The target is a C-type lectin domain-containing protein from Perciformes, possibly just one domain of it.

Target sequence: MKGLYHNQTLKTNQLENEKDHLKAANNNLTRERDELQKLVNETTCCPNRWTQFGNSCYFISSVKENWSVSNTLCQSYDAQLVIISSKEEQEFITSFKRRTWIGLTDGEREGVWKWVDGTAPNETYWRSSQPDNMLNEDCVESSTVYNMGNWNDFRCNANVYFTCEKVLT

Starting nanobody (VHH), numbered sequentially along the chain: QVQLQESGGGLVQPGGSLRLSCAASGTGANFDLSGWYRQAPGKERELVASIGLFGRTKYAESVEGRFTISRDNVKNTLYLQMNSLKPEDTAMYYCRDFLSGSWGQGTQVTVSS

Computed backbone of the complex, before any changes:
């Protein structure tokens, strides 16, 4: 009886060691897959749940956040809040039919609008009225209305959906 | 629906360490874009750390260098390793899955001498 019980204990220990090895191997494979997926994403195609338009991948959030957190979350995806540089891109972003933060702010210097990449806007799509409002509205959202003049300056601490853009190389 | 459960909070002395865990369950549960928030009494909830699909991390300035976010895709668990804890780190800590928008129930961290 002791010999049989000892053999079962040895087999149990062997199985636990194999289980631990397989768990470690699985974690390593997951890390390698994540690294390979990052390389593919940087060179050729959009990740799952992102939409390609032109030479960029876009992610429209399913959650609302303030502007600063939205940009931070985009950066966690190796992306940034969307930069709109053409009419076609503006139409594409508007087609999501969702109020969304875009990567335009004058938070560094009031009245001087800059994209998150530091460049000045060229073509703009402001709503026809830009009120001289009571609050310092340093951040820009694109509205749900399907038209080309739908940008609105808005308070940066409001929670709005956000759109990330990653430019393909 | 994704469900999130935090654990690992507790009372710790200044300079100590804690490791928070967040287990995810339910259809579509994963931590492809996720983070940890905290809320101290009388303050708004603030993002402390986030991690994206490819493992890129971002941290609040107040915790950078002391906290580390990570995940284990096999266990479907998000972690926050908190080192060099200070009394100002005292808060309820919440994990969040940004794809579903789900929040956990929170785990209390208290740092006091």
């Amino acid at each position: 009886m002791k010999g049989l019980y000892h053999n079962q204990t040895l087999k149990t220990n062997q199985l636990e060691n194999e289980k631990d090895h397989l768990k470690a191997a699985n974690n390593n494979l997951t890390r390698e897959r994540d690294e390979l997926q990052k390389l593919v994403n940087e060179t050729t195609c959009c990740p799952n749940r992102w939409t390609q338009f032109g030479n960029s991948c876009y992610f429209i959030s399913s959650v609302k956040e303030n502007w600063s957190v939205s940009n931070t979350l985009c950066q966690s995806y190796d992306a940034q809040l969307v930069i709109i540089s053409s009419k076609e891109e503006q139409e594409f972003i508007t087609s999501f039919k969702r109020r969304t933060w875009i990567g335009l702010t004058d938070g560094e210097r009031e009245g001087v609008w800059k994209w998150v990449d530091g460049t000045a806007p060229n073509e703009t799509y402001w709503r026809s009225s830009q009120p001289d409002n009571m609050l310092n509205e340093d951040c820009v959202e694109s509205s749900t209305v399907y038209n080309m003049g739908n940008w609105n300056d808005f308070r940066c601490n409001a929670n709005v959906y956000f759109t990330c853009e990653k430019v393909l190389t | 629906q994704v469900q999130l459960q935090e654990s690992g909070g507790g009372l710790v002395q200044p300079g100590g360490s804690l490791r928070l865990s967040c287990a995810a369950s339910g259809t579509g549960a994963n931590f492809d874009l996720s983070g940890w928030y905290r809320q101290a009494p009388g303050k708004e909830r603030e993002l402390v750390a986030s991690i994206g699909l490819f493992g890129r991390t971002k941290y609040a300035e107040s915790v950078e260098g002391r906290f580390t976010i990570s995940r284990d895709n096999v266990k479907n668990t998000l972690y926050l390793q908190m080192n060099s804890l200070k009394p100002e780190d005292t808060a309820m800590y919440y994990c969040r899955d940004f794809l579903s928008g789900s929040w956990g129930q929170g785990t209390q961290v208290t740092v006091s001498s």

All the structures here are models, so read every effect on binding as a prediction, not a measurement.

The first candidate is S50->D, in the nanobody's CDR2, where the serine hydrogen-bonds to S76 on a target helix. Modeling places it far below the starting design, which remains the working design. The variant has no reliable pose, so there are no new contacts to inspect. A charged carboxylate is probably a poor substitute for a small, neutral hydroxyl this close to the helix.

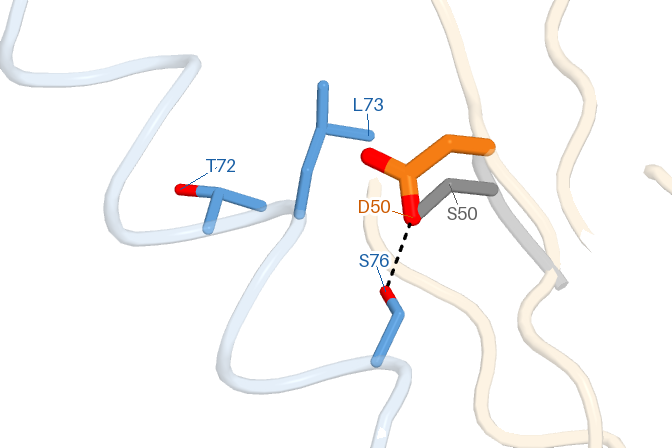
S50->D near target T72, L73 and S76, with the old side chain in gray, the new one in orange and target residues in blue. Each close-up shows one of several predicted models, with close polar atoms joined by dashes; the text follows the consensus of the predictions, so the two can differ.

G52->M, also in CDR2, replaces a glycine that only grazes target S76 and Y77. If tested, it should come out far behind the working design. The model cannot place it on the target with confidence. Glycine lets a backbone approach a surface closely, and there may simply be no room for methionine.

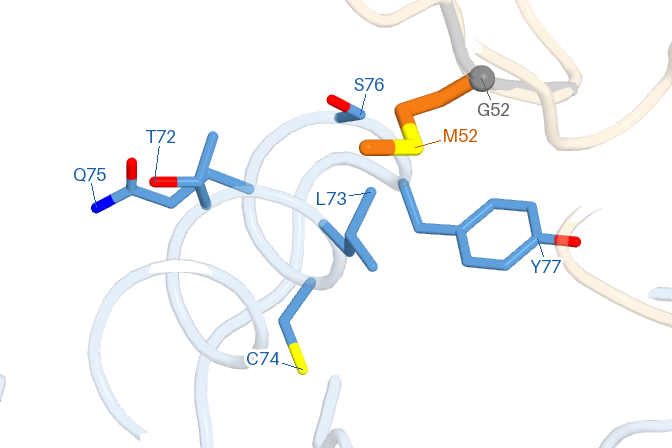
G52->M laid onto the earlier design's pose, beside target residues T72 through Y77.

S50->G removes the nanobody hydroxyl that bonds to target S76. With the working design as the baseline, predicted affinity drops sharply, and no convincing pose emerges. Glycine adds neither bulk nor charge, so being small is evidently not enough here. The hydrogen bond itself probably matters, though extra backbone flexibility could contribute.

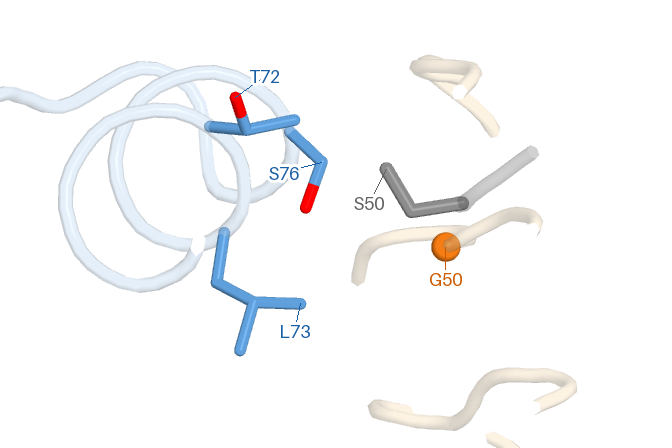
S50->G with target T72, L73 and S76.

In CDR3, L99->W changes a leucine that rests against target R49 and F59 while its backbone hydrogen-bonds to target S62. The prediction puts it about level with the working design, and it is not kept. Tryptophan holds all those contacts and reaches target W50, while nanobody L33 picks up target F59. The site seems able to accommodate the large ring, but the added contact brings no clear benefit.

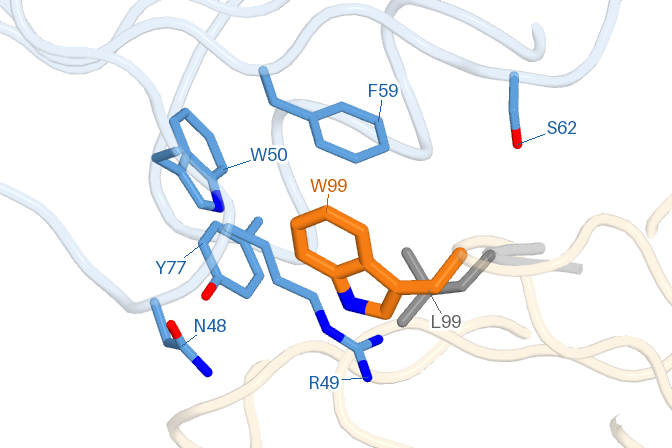
L99->W among target N48, R49, W50, F59, S62 and Y77.

I51->S changes a CDR2 residue with only a glancing contact to target S76. This candidate should finish far behind the working design, and its position on the target is uncertain. So slight a contact doesn't explain the loss. Isoleucine here usually points into the nanobody's own core, so serine may undermine the support for CDR2.

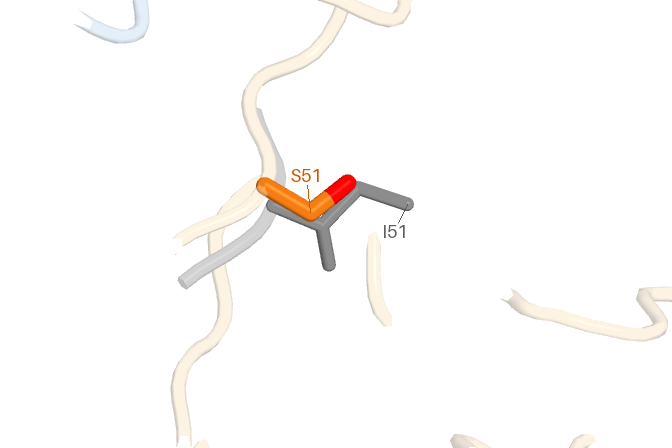
I51->S, with no target residue close enough to be drawn.

S50->N swaps the nanobody serine that bonds to target S76 for a larger polar residue. Relative to the working design, computed affinity falls steeply, again without a trustworthy pose. Asparagine is neutral and can hydrogen-bond, but its amide has a different reach and shape. The site seems to need serine's particular geometry.

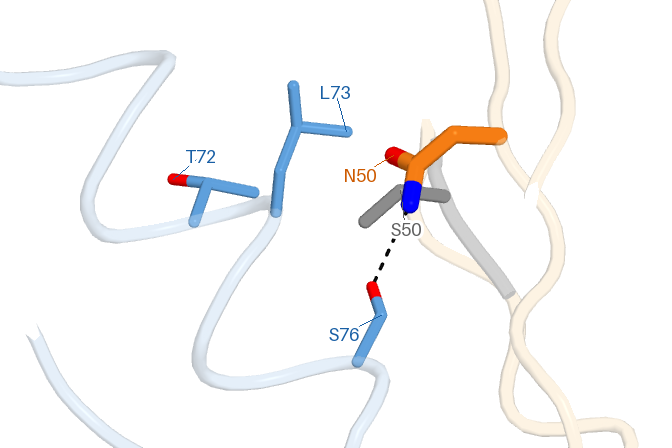
S50->N alongside target T72, L73 and S76.

L53->V shortens a CDR2 leucine that lies against target Y77. Modeling places it below the working design. Valine loses the tyrosine and only brushes target Q37, and a new contact between nanobody L47 and target L73 does not make up the difference. Leucine's extra length is probably what lets it reach the ring.

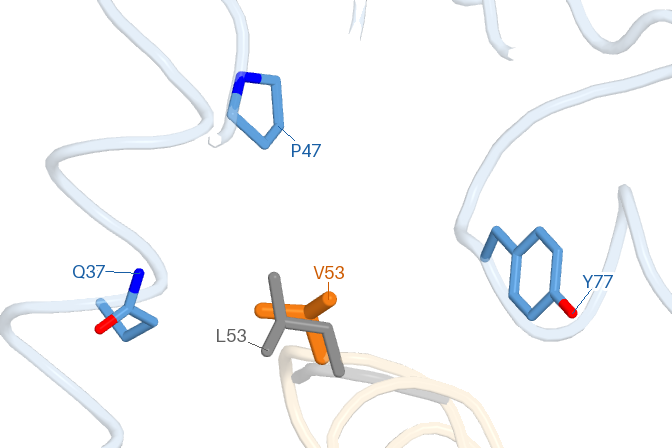
L53->V with target Q37, P47 and Y77.

Next door, F54->I replaces a CDR2 phenylalanine that spreads across target Q37, K38, N41 and P47. It is expected to trail the working design, and the model settles on no dependable pose. Isoleucine is still hydrophobic, but it probably cannot cover this patch the way a broad, flat ring does.

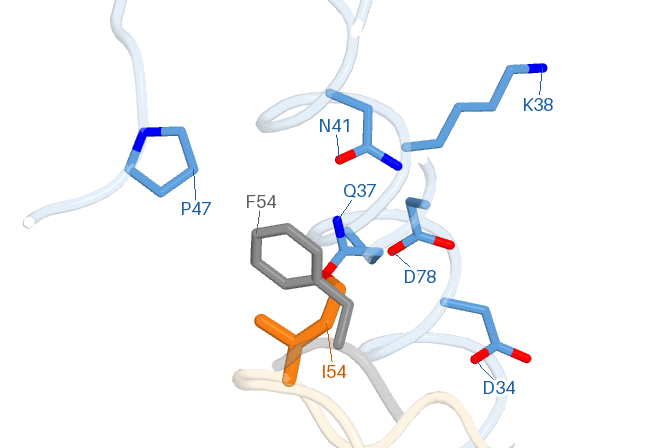
F54->I among target D34, Q37, K38, N41, P47 and D78.

S50->L puts a hydrophobic side chain in place of the nanobody hydroxyl bonded to target S76. Predicted affinity is far lower than the working design's, and the binding pose is unresolved. Leucine adds bulk and cannot make the side-chain hydrogen bond. Together with aspartate, glycine and asparagine, it suggests a tight spot that needs both small size and a well-placed hydroxyl.

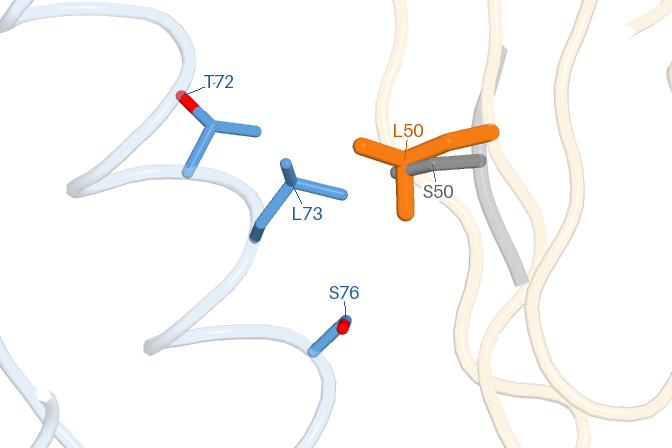
S50->L next to target T72, L73 and S76.

K58->V changes a CDR2 lysine that lies along target T72, Q75 and S76 and hydrogen-bonds to Q75. The model ranks it above the working design, so it becomes the new working design. Valine gives up the hydrogen bond but still touches all three residues, and nanobody L47 gains a contact with target T72. A compact nonpolar group likely fits this helix face better than a long, flexible, charged one. An exposed hydrogen bond competes with water and can be worth little.

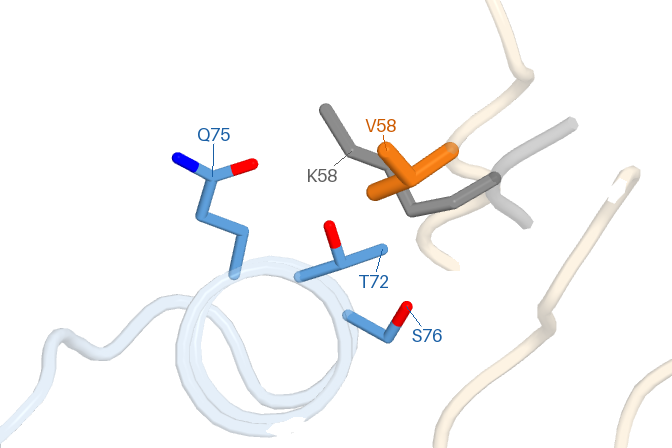
K58->V against target T72, Q75 and S76.

With V58 in place, L99->F changes a CDR3 leucine that now touches target F59 and keeps its backbone bond to target S62. If tested, it should land far behind the working design. Phenylalanine retains both interactions and adds target R49, while a distant contact between nanobody V74 and target N26 disappears. The local contacts don't explain the drop. Nor does size alone, since the larger tryptophan is tolerated in the starting design.

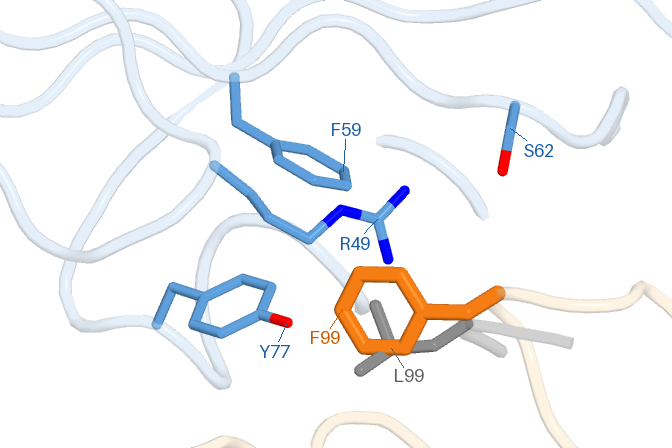
L99->F with target R49, F59, S62 and Y77.

S100->D alters a CDR3 serine that makes only marginal contact with target V63. Against the working design, it lowers predicted affinity by a wide margin. The aspartate skims target R49 and S62 without forming a salt bridge. Nanobody L53 gains target P47 and nanobody R96 gains target V63, while the contact between nanobody V74 and target N26 is lost. These scattered changes suggest a shifted pose, perhaps with a charge held near the interface and no good partner for it.

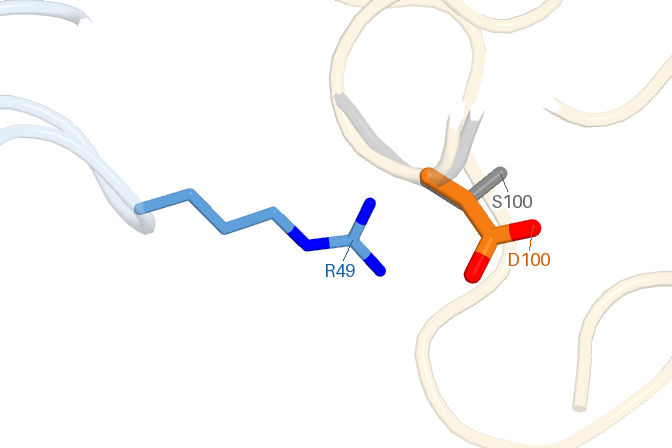
S100->D near target R49, with the old binder laid onto the new pose.

R96->E reverses the charge of a CDR3 arginine that forms a salt bridge with E65 in a target loop. The prediction puts it far below the working design, with no credible pose. The likely reason is electrostatic: an attractive pair becomes two acids facing each other.

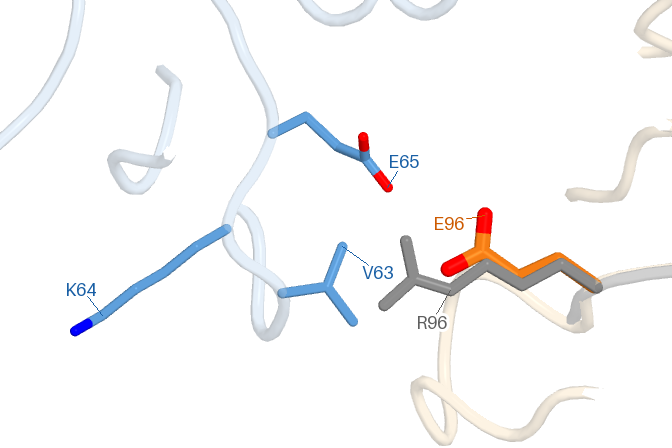
R96->E laid onto the earlier design's pose, near target V63, K64 and E65.

S50->D comes up again, now on the V58 background, where the nanobody serine still bonds to target S76. It should fall far behind the working design, and once more it cannot be placed reliably. The change at nanobody position 58 apparently does nothing to make a carboxylate acceptable here.

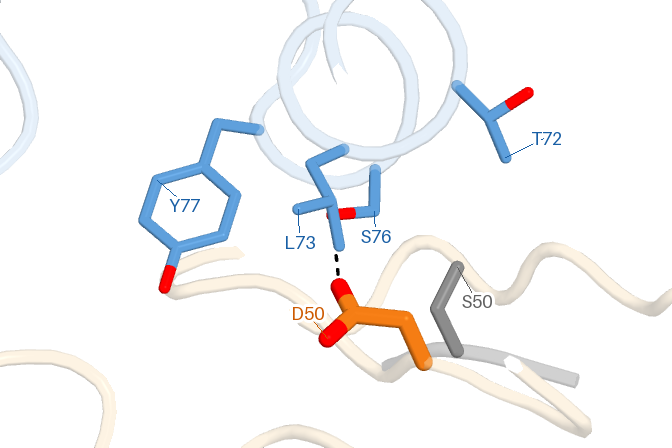
S50->D with target T72, L73, S76 and Y77.

L99->I replaces the CDR3 leucine, which touches target F59 and bonds through its backbone to target S62, with its isomer. Predicted affinity rises over the working design, and I99 is carried forward with V58. Isoleucine keeps both interactions and adds target R49, while nanobody F98 gains a contact with target E65. Tryptophan and phenylalanine also reach R49, so that contact alone cannot account for the gain. Shape is a better guess: branching close to the backbone may steady the loop or fit this surface more neatly.

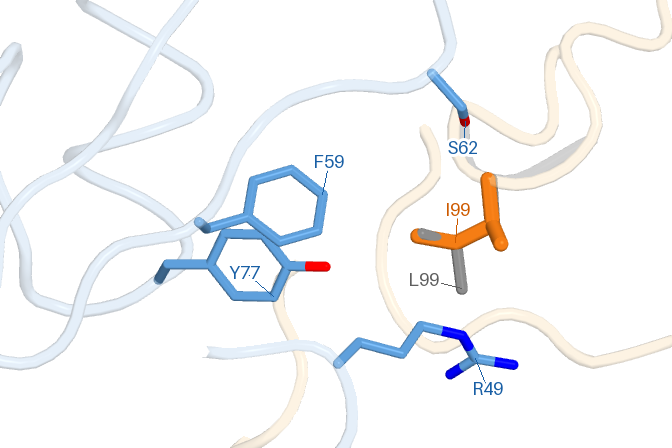
L99->I among target R49, F59, S62 and Y77.

N30->L changes a CDR1 asparagine that has no consistent contact with the target. Modeling places it above the working design, so L30 joins V58 and I99. The leucine makes no lasting target contact either, but nearby nanobody D32 now rests against target Y77 and hydrogen-bonds to it. The benefit is probably indirect, with leucine favoring a CDR1 conformation that presents D32 to the target.

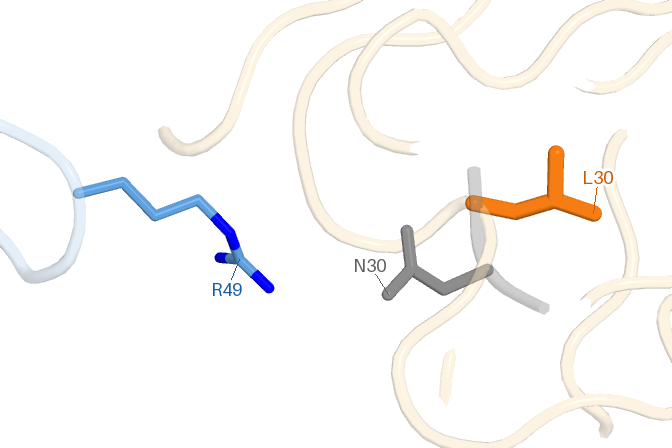
N30->L with target R49.

D32->W replaces that CDR1 aspartate, which has a salt bridge to target R49 as well as its packing and hydrogen bond with target Y77. It is expected to come out far behind the working design and is not kept. Tryptophan lies against target N48 and R49, but the salt bridge and both interactions with Y77 are gone. Bulk seems a poor trade for a short acid that engages the arginine and tyrosine together.

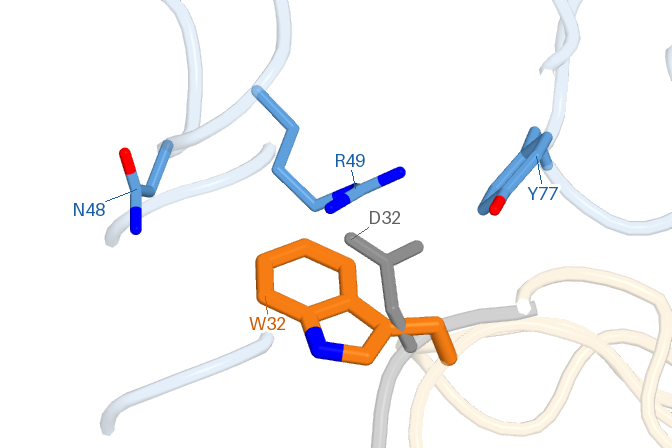
D32->W beside target N48, R49 and Y77.

The best design overall carries N30->L, K58->V and L99->I. It is predicted to bind far better than the starting nanobody, and its interface is modeled with confidence.

Final sequence: QVQLQESGGGLVQPGGSLRLSCAASGTGALFDLSGWYRQAPGKERELVASIGLFGRTVYAESVEGRFTISRDNVKNTLYLQMNSLKPEDTAMYYCRDFISGSWGQGTQVTVSS

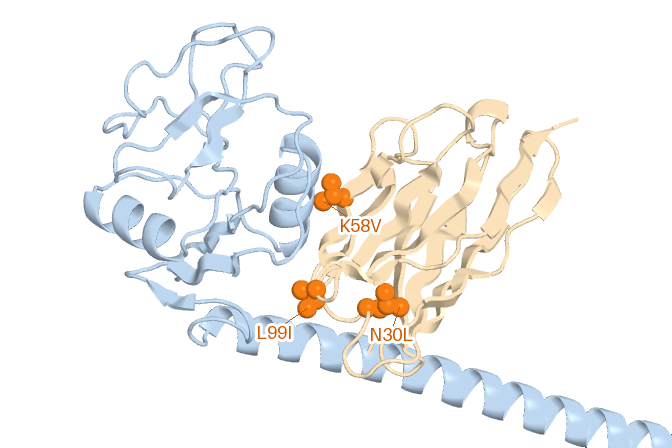
The whole final complex, with the target in pale blue, the nanobody in pale orange and the side chains that differ from the start as orange spheres.

Along the target helix that runs through T72, S76 and Y77, the predictions favor a close fit. They prefer serine at nanobody position 50 to hydrogen-bond with target S76, and glycine at 52, whose backbone bonds to the backbone of that same target residue in the final model. Compact, nonpolar V58 suits target T72, Q75 and S76. Nanobody L53 supplies the reach to target Y77, and the ring of nanobody F54 covers target N41 and P47.

Around the helix, the models favor matched charges: nanobody R96 with target E65, and nanobody D32 with target R49, where it also bonds to target Y77. Isoleucine is the best residue tried at nanobody position 99, against target R49 and F59, with its backbone bonded to target S62. Nanobody L30 and I51 appear to help by shaping or supporting their loops.

Other contacts hold in the final model but are not tested by mutation. Nanobody R56 forms a salt bridge with target D78, and framework Y37 hydrogen-bonds to target E65. Nanobody L33, L47 and F98 add hydrophobic packing around target V63, V69, T72, L73 and Y77.

On the nanobody, the predictions argue against replacing S50, adding bulk at 52, trimming I51, L53 or F54, putting an acid at 96 or 100, and using phenylalanine at 99 or tryptophan at 32. They favor side chains of the right shape and charge, and extra contact alone does not reliably improve predicted binding.